A nanobody aimed at this site on a tetratricopeptide repeat-containing protein from Lewinellaceae faced a mixed chemical surface. Aromatic and aliphatic side chains lay among charged ones on neighbouring helices and loops, so a binder had to cover nonpolar groups without burying charges unpaired. Every structure and binding outcome described here was predicted by computation, and none was measured.

Target sequence: MTRKERIEAMLLENPKDAFLRFALAKEHEKEGADAGAREIYEQLVQDEPEYVGTYYHLGKTLERLNEQSEAWRIYSEGIRVTRRLGEKHAMSELAGARLELGDEDDFE

Starting nanobody sequence: QLQLVESGGGLVQAGGSMRLSCAASGTIIDSQVGWHRQAPGKQRELVAKIFFWSTIYDDSVKGRFTISRDNTKNTVYLQMNSLKVEDTAVYYCAAISVEDVDKEYWGQGTQVTVSS

Residues are numbered sequentially along each chain, not by an antibody scheme. All mutations were in the binder, and target residues are identified as such. Each mutant was compared with the parent sequence, the best design up to that point, which stayed in place unless a replacement is stated.

## Mutant 1

Q to W at position 32 in CDR1 was combined with F to I at position 51 in CDR2. Both original residues touched target F19, and F51 also met target F22 and Y51. The predicted hold on the target loosened greatly. No reliable binding mode emerged, and crowding at position 32 could not be separated from loss of the ring at 51 as a cause.

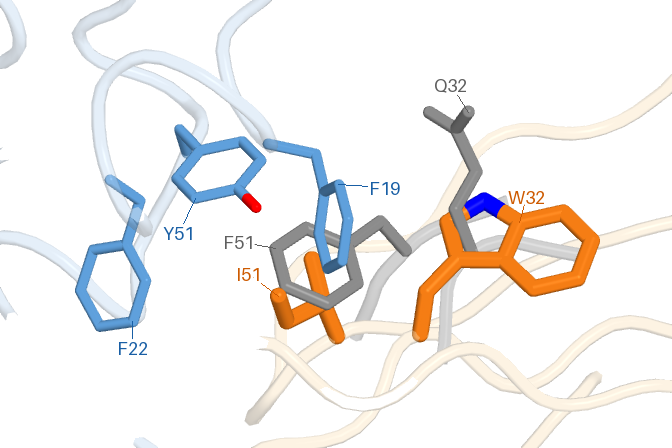
Q to W at position 32 and F to I at position 51 (old side chains gray, new ones orange), with target F19, F22 and Y51 (blue). The close-ups each come from a single predicted structure, whose polar contacts are dashed; a bond that most other predictions lack is treated as absent in the text.

## Mutant 2

E to D at position 99 shortened a CDR3 residue that made a backbone hydrogen bond with target R3 and a salt bridge with target K30. Predicted affinity came out ahead, and this mutant became the parent sequence. D99 kept both interactions, while binder F52 gained contact with target H57 and binder V98 with target K26. The shorter acid may have let the loop sit closer.

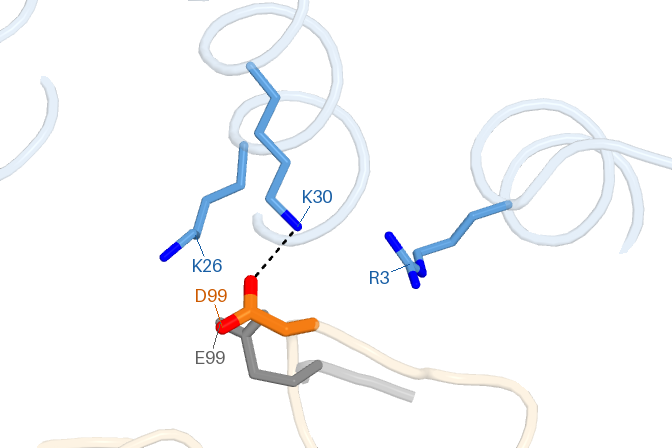
E to D at position 99, with target R3, K26 and K30.

## Mutant 3

F to Y at position 51 accompanied D to W at position 102 in CDR3. F51 lay against target F19, F22 and Y51, and D102 formed a salt bridge with target R6. The computed effect on binding was positive, and both mutations were carried forward. The new tyrosine retained only target F19 and F22, while W102 lay against target R3 and R6. Indole packing on arginine plausibly made up for the lost charge pair.

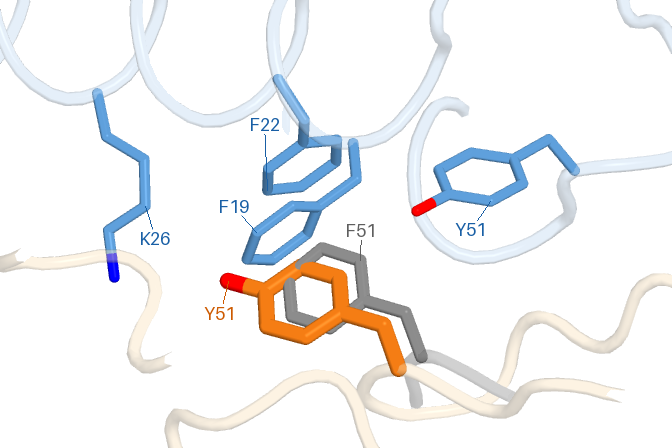
F to Y at position 51, with target F19, F22, K26 and Y51.

## Mutant 4

W to G at position 53 in CDR2 was paired with W to D at position 102. W53 contacted target Y56, H89, A90 and E93, hydrogen bonding to the histidine, and W102 touched target R3 and R6. Expected affinity was much lower. The binder shifted, G53 only grazed target E87, and binder S54 lost its hydrogen bonds to the target backbone. Although D102 paired with target R6 again, losing two indoles probably removed too much packing.

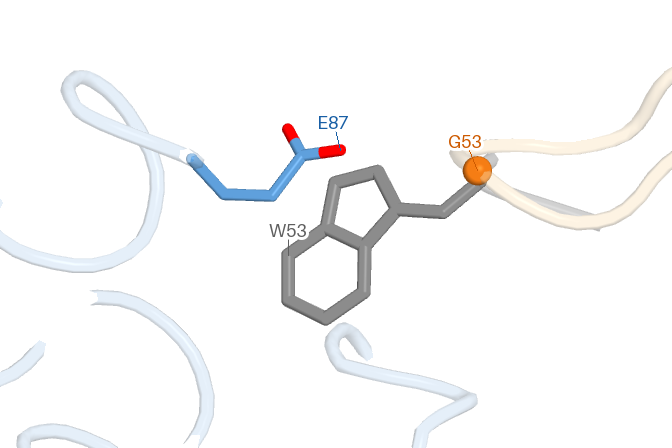
W to G at position 53, with target E87 and the old binder superposed on the new pose.

## Mutant 5

Q to F at position 32 and I to M at position 96 in CDR3 altered two residues resting on target F19. The modelled hold weakened sharply. The binder could not be placed with confidence, so contacts offered no explanation, though space around that ring may have been limited.

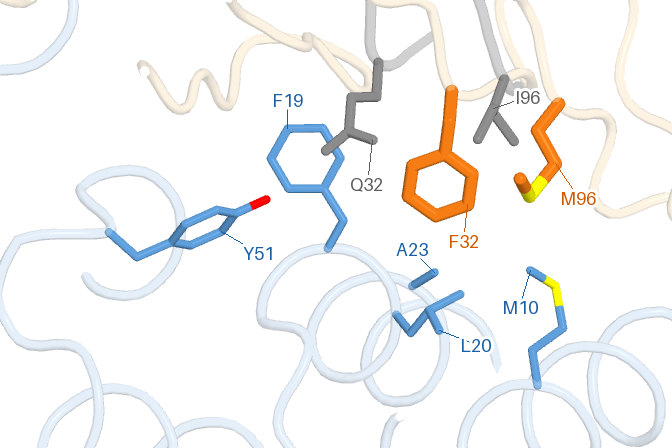
Q to F at position 32 and I to M at position 96, with target M10, F19, L20, A23 and Y51.

## Mutant 6

W to D at position 102, made alone, replaced the indole lying against target R3 and R6. In predicted affinity, the mutant fell behind the parent sequence. D102 found no stable partner, and the backbone hydrogen bond of binder D99 moved from target R3 to R6. Aspartate was perhaps too short to supply comparable packing, suggesting that tryptophan had contributed in mutant 3.

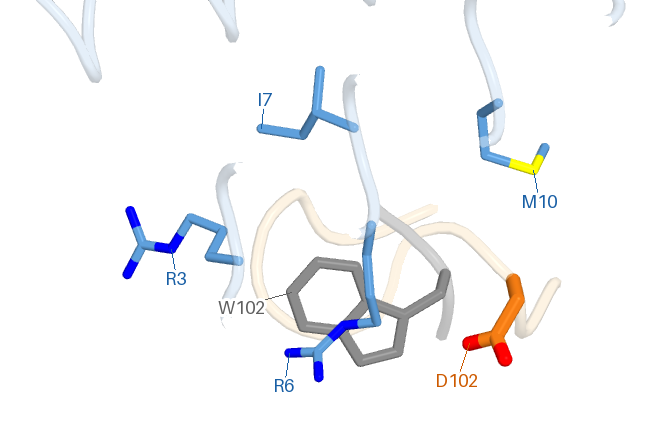
W to D at position 102, with target R3, R6, I7 and M10.

## Mutant 7

This mutant carried Y to R at position 51, S to T at position 97 and D to P at position 99. Binder Y51 touched target F19 and F22, S97 brushed target F19, and D99 engaged target R3 and K30. The predicted effect on binding was strongly negative, leaving no dependable pose. A charge among aromatic rings or a proline constraining CDR3 could each have been responsible.

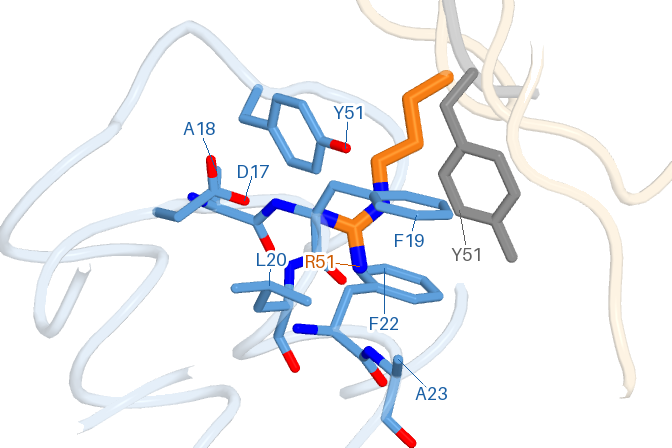
Y to R at position 51, superposed on the earlier pose, with target D17, A18, F19, L20, F22, A23 and Y51.

## Mutant 8

Y to F at position 51, W to G at position 53 and W to N at position 102 were introduced together. The old residues contacted, respectively, target F19 and F22, the patch around target H89, and target R3 and R6. With these in place, computed affinity was lower. In a shifted pose, F51 added target A18 and Y51, and N102 hydrogen bonded to target R6, but G53 had no lasting contact. The new interactions may have partly offset the missing indoles.

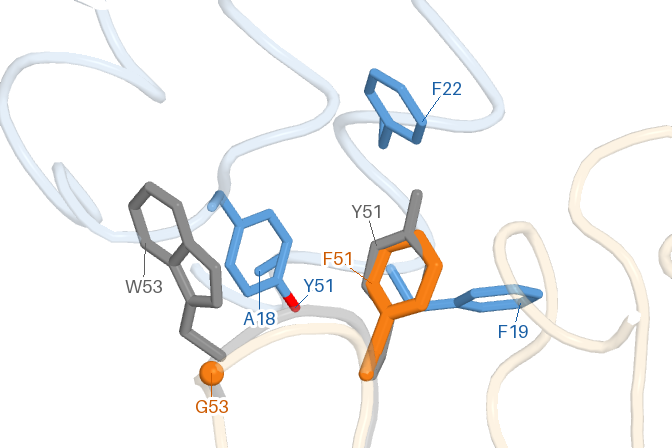
Y to F at position 51 and W to G at position 53, with target A18, F19, F22 and Y51 and the old binder superposed on the new pose.

## Mutant 9

K to S at position 49 in CDR2 and D to I at position 99 replaced the salt-bridge partners of target D17 and K30, respectively. The binder's predicted grip loosened markedly, and its placement became uncertain. Removing two charge pairs was a plausible cause, although neither mutation was tested alone.

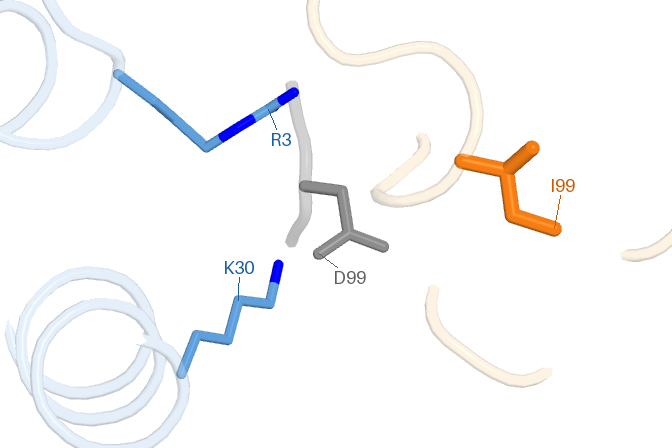
D to I at position 99, superposed on the earlier pose, with target R3 and K30.

## Mutant 10

Q to M at position 32 was combined with W to D at position 102. Q32 rested on target F19, and W102 on target R3 and R6. Predicted affinity came out far behind, without a well-defined complex. Because the aspartate alone had cost less in mutant 6, the methionine probably added a penalty.

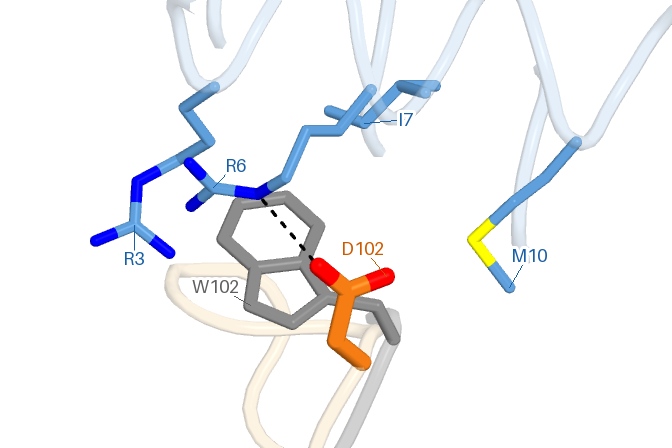
W to D at position 102, with target R3, R6, I7 and M10.

## Mutant 11

The mutations were F to L at position 52, V to W at position 98 and W to E at position 102. F52 touched target H57, V98 met target F19, A23 and K26, and W102 lay on target R3 and R6. The modelled effect on binding was positive, and all three entered the parent sequence.

W98 kept the valine's partners and added target F22 and a backbone hydrogen bond with target R3. E102 formed a salt bridge with target R6 and reached target M10. L52 made no persistent contact and binder W53 lost several, while binder I56 gained target A18 and E48. Fuller coverage of the aromatic patch and an acid longer than aspartate may both have helped, but their shares were unresolved.

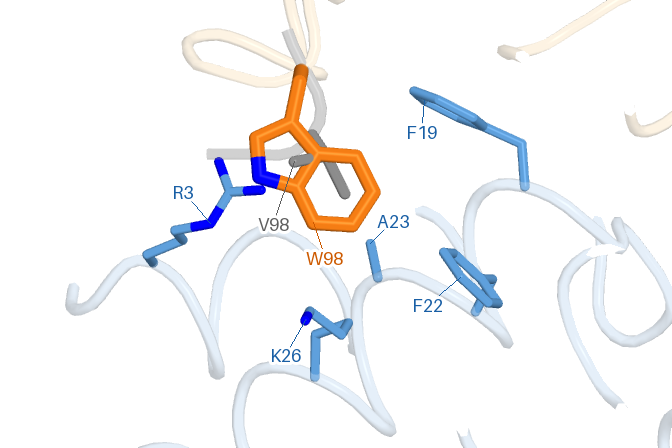
V to W at position 98, with target R3, F19, F22, A23 and K26.

## Mutant 12

E to K at position 102 reversed the charge of the residue contacting target R6 and M10. Once lysine was present, expected affinity was far lower. K102 still touched target R6, but the salt bridge and methionine contact disappeared, as did the hydrogen bond between binder D99 and target R3. Repulsion from the arginines was the likely reason.

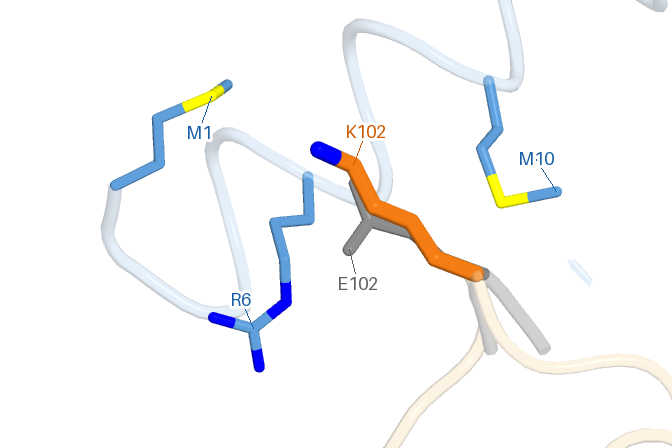
E to K at position 102, with target M1, R6 and M10.

## Mutant 13

Y to M at position 51 exchanged the ring against target F19 and F22 for a flexible thioether. The computed hold slackened greatly, and no trustworthy pose was obtained. Hydrophobicity alone appeared insufficient here, perhaps because the target rings needed a flat, rigid partner.

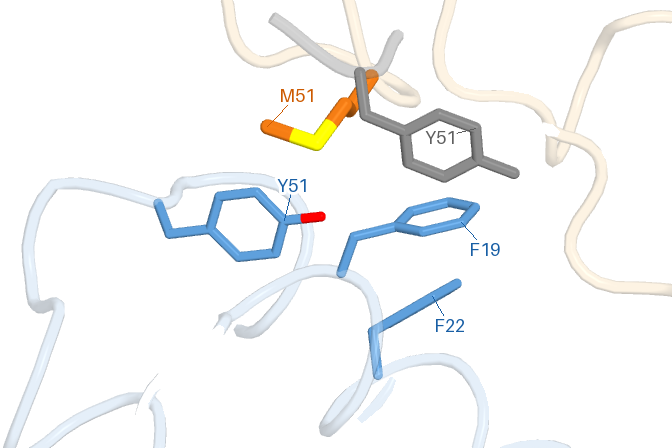
Y to M at position 51, with target F19, F22 and Y51.

## Mutant 14

CDR3 received I to E at position 96, D to L at position 99 and D to N at position 100. I96 contacted target F19, and D99 made a backbone hydrogen bond with target R3, which D100 only skimmed. Predicted affinity trailed the parent sequence by a wide margin, with no settled binding mode. A carboxylate beside a phenyl ring may have been costly, as may the removal of acids near arginine.

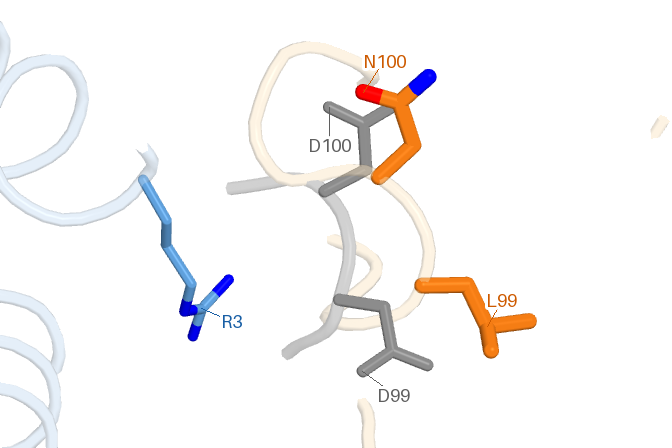
D to L at position 99 and D to N at position 100, superposed on the earlier pose, with target R3.

## Mutant 15

I to V at position 56 in CDR2 accompanied W to Q at position 98. I56 touched target A18, E48 and Y51, while W98 covered target F19, F22, A23 and K26. The effect on predicted binding was strongly negative. V56 retained only target Y51, and Q98 lost target F22 and K26 despite adding a hydrogen bond to target R3. Reduced nonpolar packing at either position, or both, probably outweighed that bond.

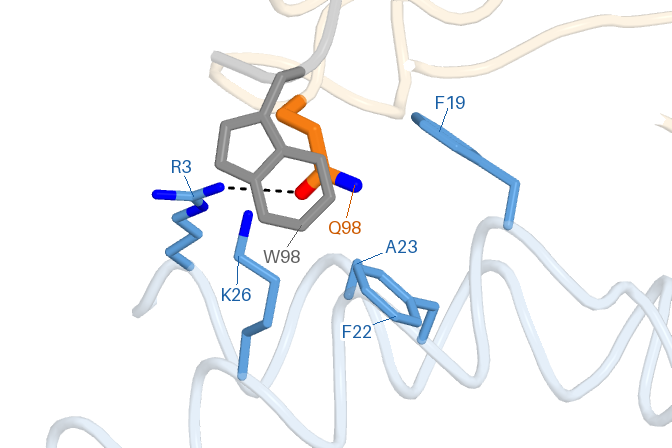
W to Q at position 98, with target R3, F19, F22, A23 and K26.

## Mutant 16

S to Y at position 54 enlarged a CDR2 residue that touched target Y51 and hydrogen bonded to the backbone of target G53. Modelled affinity was much lower, and the binder could not be reliably positioned. A small hydroxyl so near the target backbone had probably occupied a space too tight for a phenol.

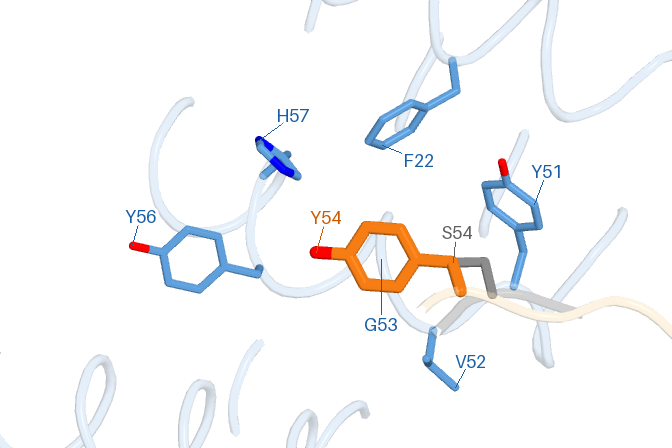
S to Y at position 54, with target F22, Y51, V52, G53, Y56 and H57.

## Mutant 17

D to E at position 99, V to M at position 101 and E to W at position 102 were combined. D99 engaged target R3, V101 target L20, and E102 target R6 and M10. The predicted hold loosened severely, leaving no credible pose. E99 and W102 had each been accommodated earlier, which cast suspicion on M101 or on the combination, though reversing mutant 2 may also have contributed.

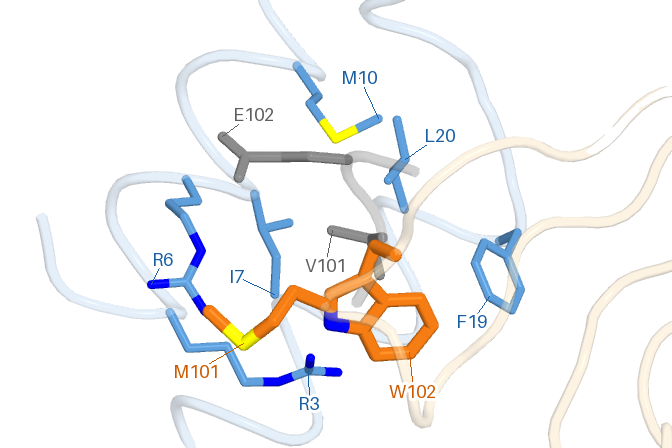
V to M at position 101 and E to W at position 102, superposed on the earlier pose, with target R3, R6, I7, M10, F19 and L20.

## Mutant 18

Y to H at position 51 changed the type of ring facing target F19 and F22. Computed affinity came out far behind. H51 kept both contacts and hydrogen bonded to target Y51, but binder I56 lost target A18, E48 and Y51. The smaller, more polar imidazole may have been costlier to bury and disturbed neighbouring packing.

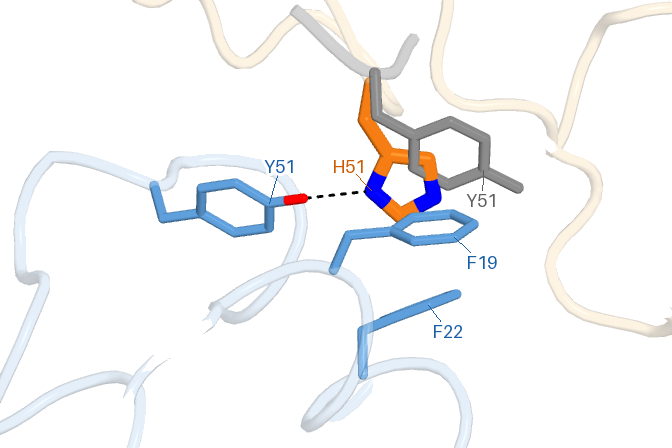
Y to H at position 51, with target F19, F22 and Y51.

## Mutant 19

Q to L at position 32, I to L at position 96 and D to L at position 99 were made together. Q32 and I96 touched target F19, and D99 made its backbone hydrogen bond with target R3. The predicted effect on binding was strongly negative. No reliable contacts were available to explain it, but added hydrophobicity apparently did not substitute for the original shapes and polarity.

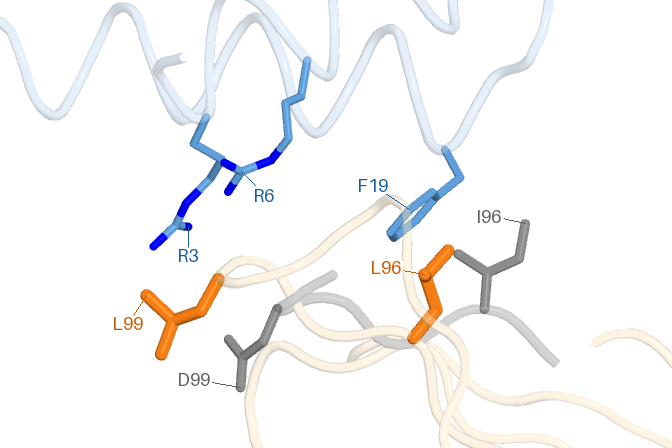
I to L at position 96 and D to L at position 99, with target R3, R6 and F19.

## What the predictions favored

Mutant 11 was the best design overall, with a confidently modelled interface and predicted binding far better than that of the starting sequence. It carried F to Y at position 51, F to L at position 52, V to W at position 98, E to D at position 99 and D to E at position 102.

Final nanobody sequence: QLQLVESGGGLVQAGGSMRLSCAASGTIIDSQVGWHRQAPGKQRELVAKIYLWSTIYDDSVKGRFTISRDNTKNTVYLQMNSLKVEDTAVYYCAAISWDDVEKEYWGQGTQVTVSS

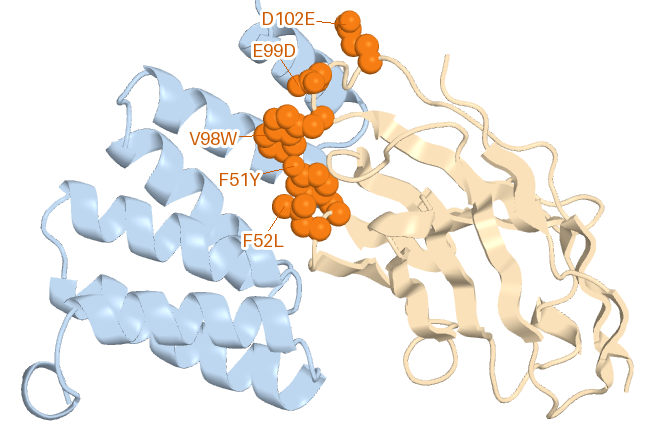
The whole final complex, with the target pale blue, the binder pale orange and side chains differing from the start as orange spheres.

The predictions favored close packing around target F19 and F22, supplied by a six-membered aromatic ring at binder position 51 and tryptophan at 98. Binder Q32 and I96 bordered this core, and I56 and W53 extended it toward target Y51 and H89. Apart from position 51, evidence for these residues came from combined mutations, so their individual importance was less certain.

Around the core, the favored binder had a small hydrogen-bonding residue at 54, aspartate at 99 and lysine at 49 opposite target D17. Position 102 suited a side chain able to engage target R6, either glutamate by charge pairing or tryptophan by packing. The clearest things to avoid were positive charge at 102, a bulky ring at 54, and methionine or histidine at 51. Every mutant with a hydrophobic replacement at 32 or 99, or glycine at 53, was also predicted to bind more weakly.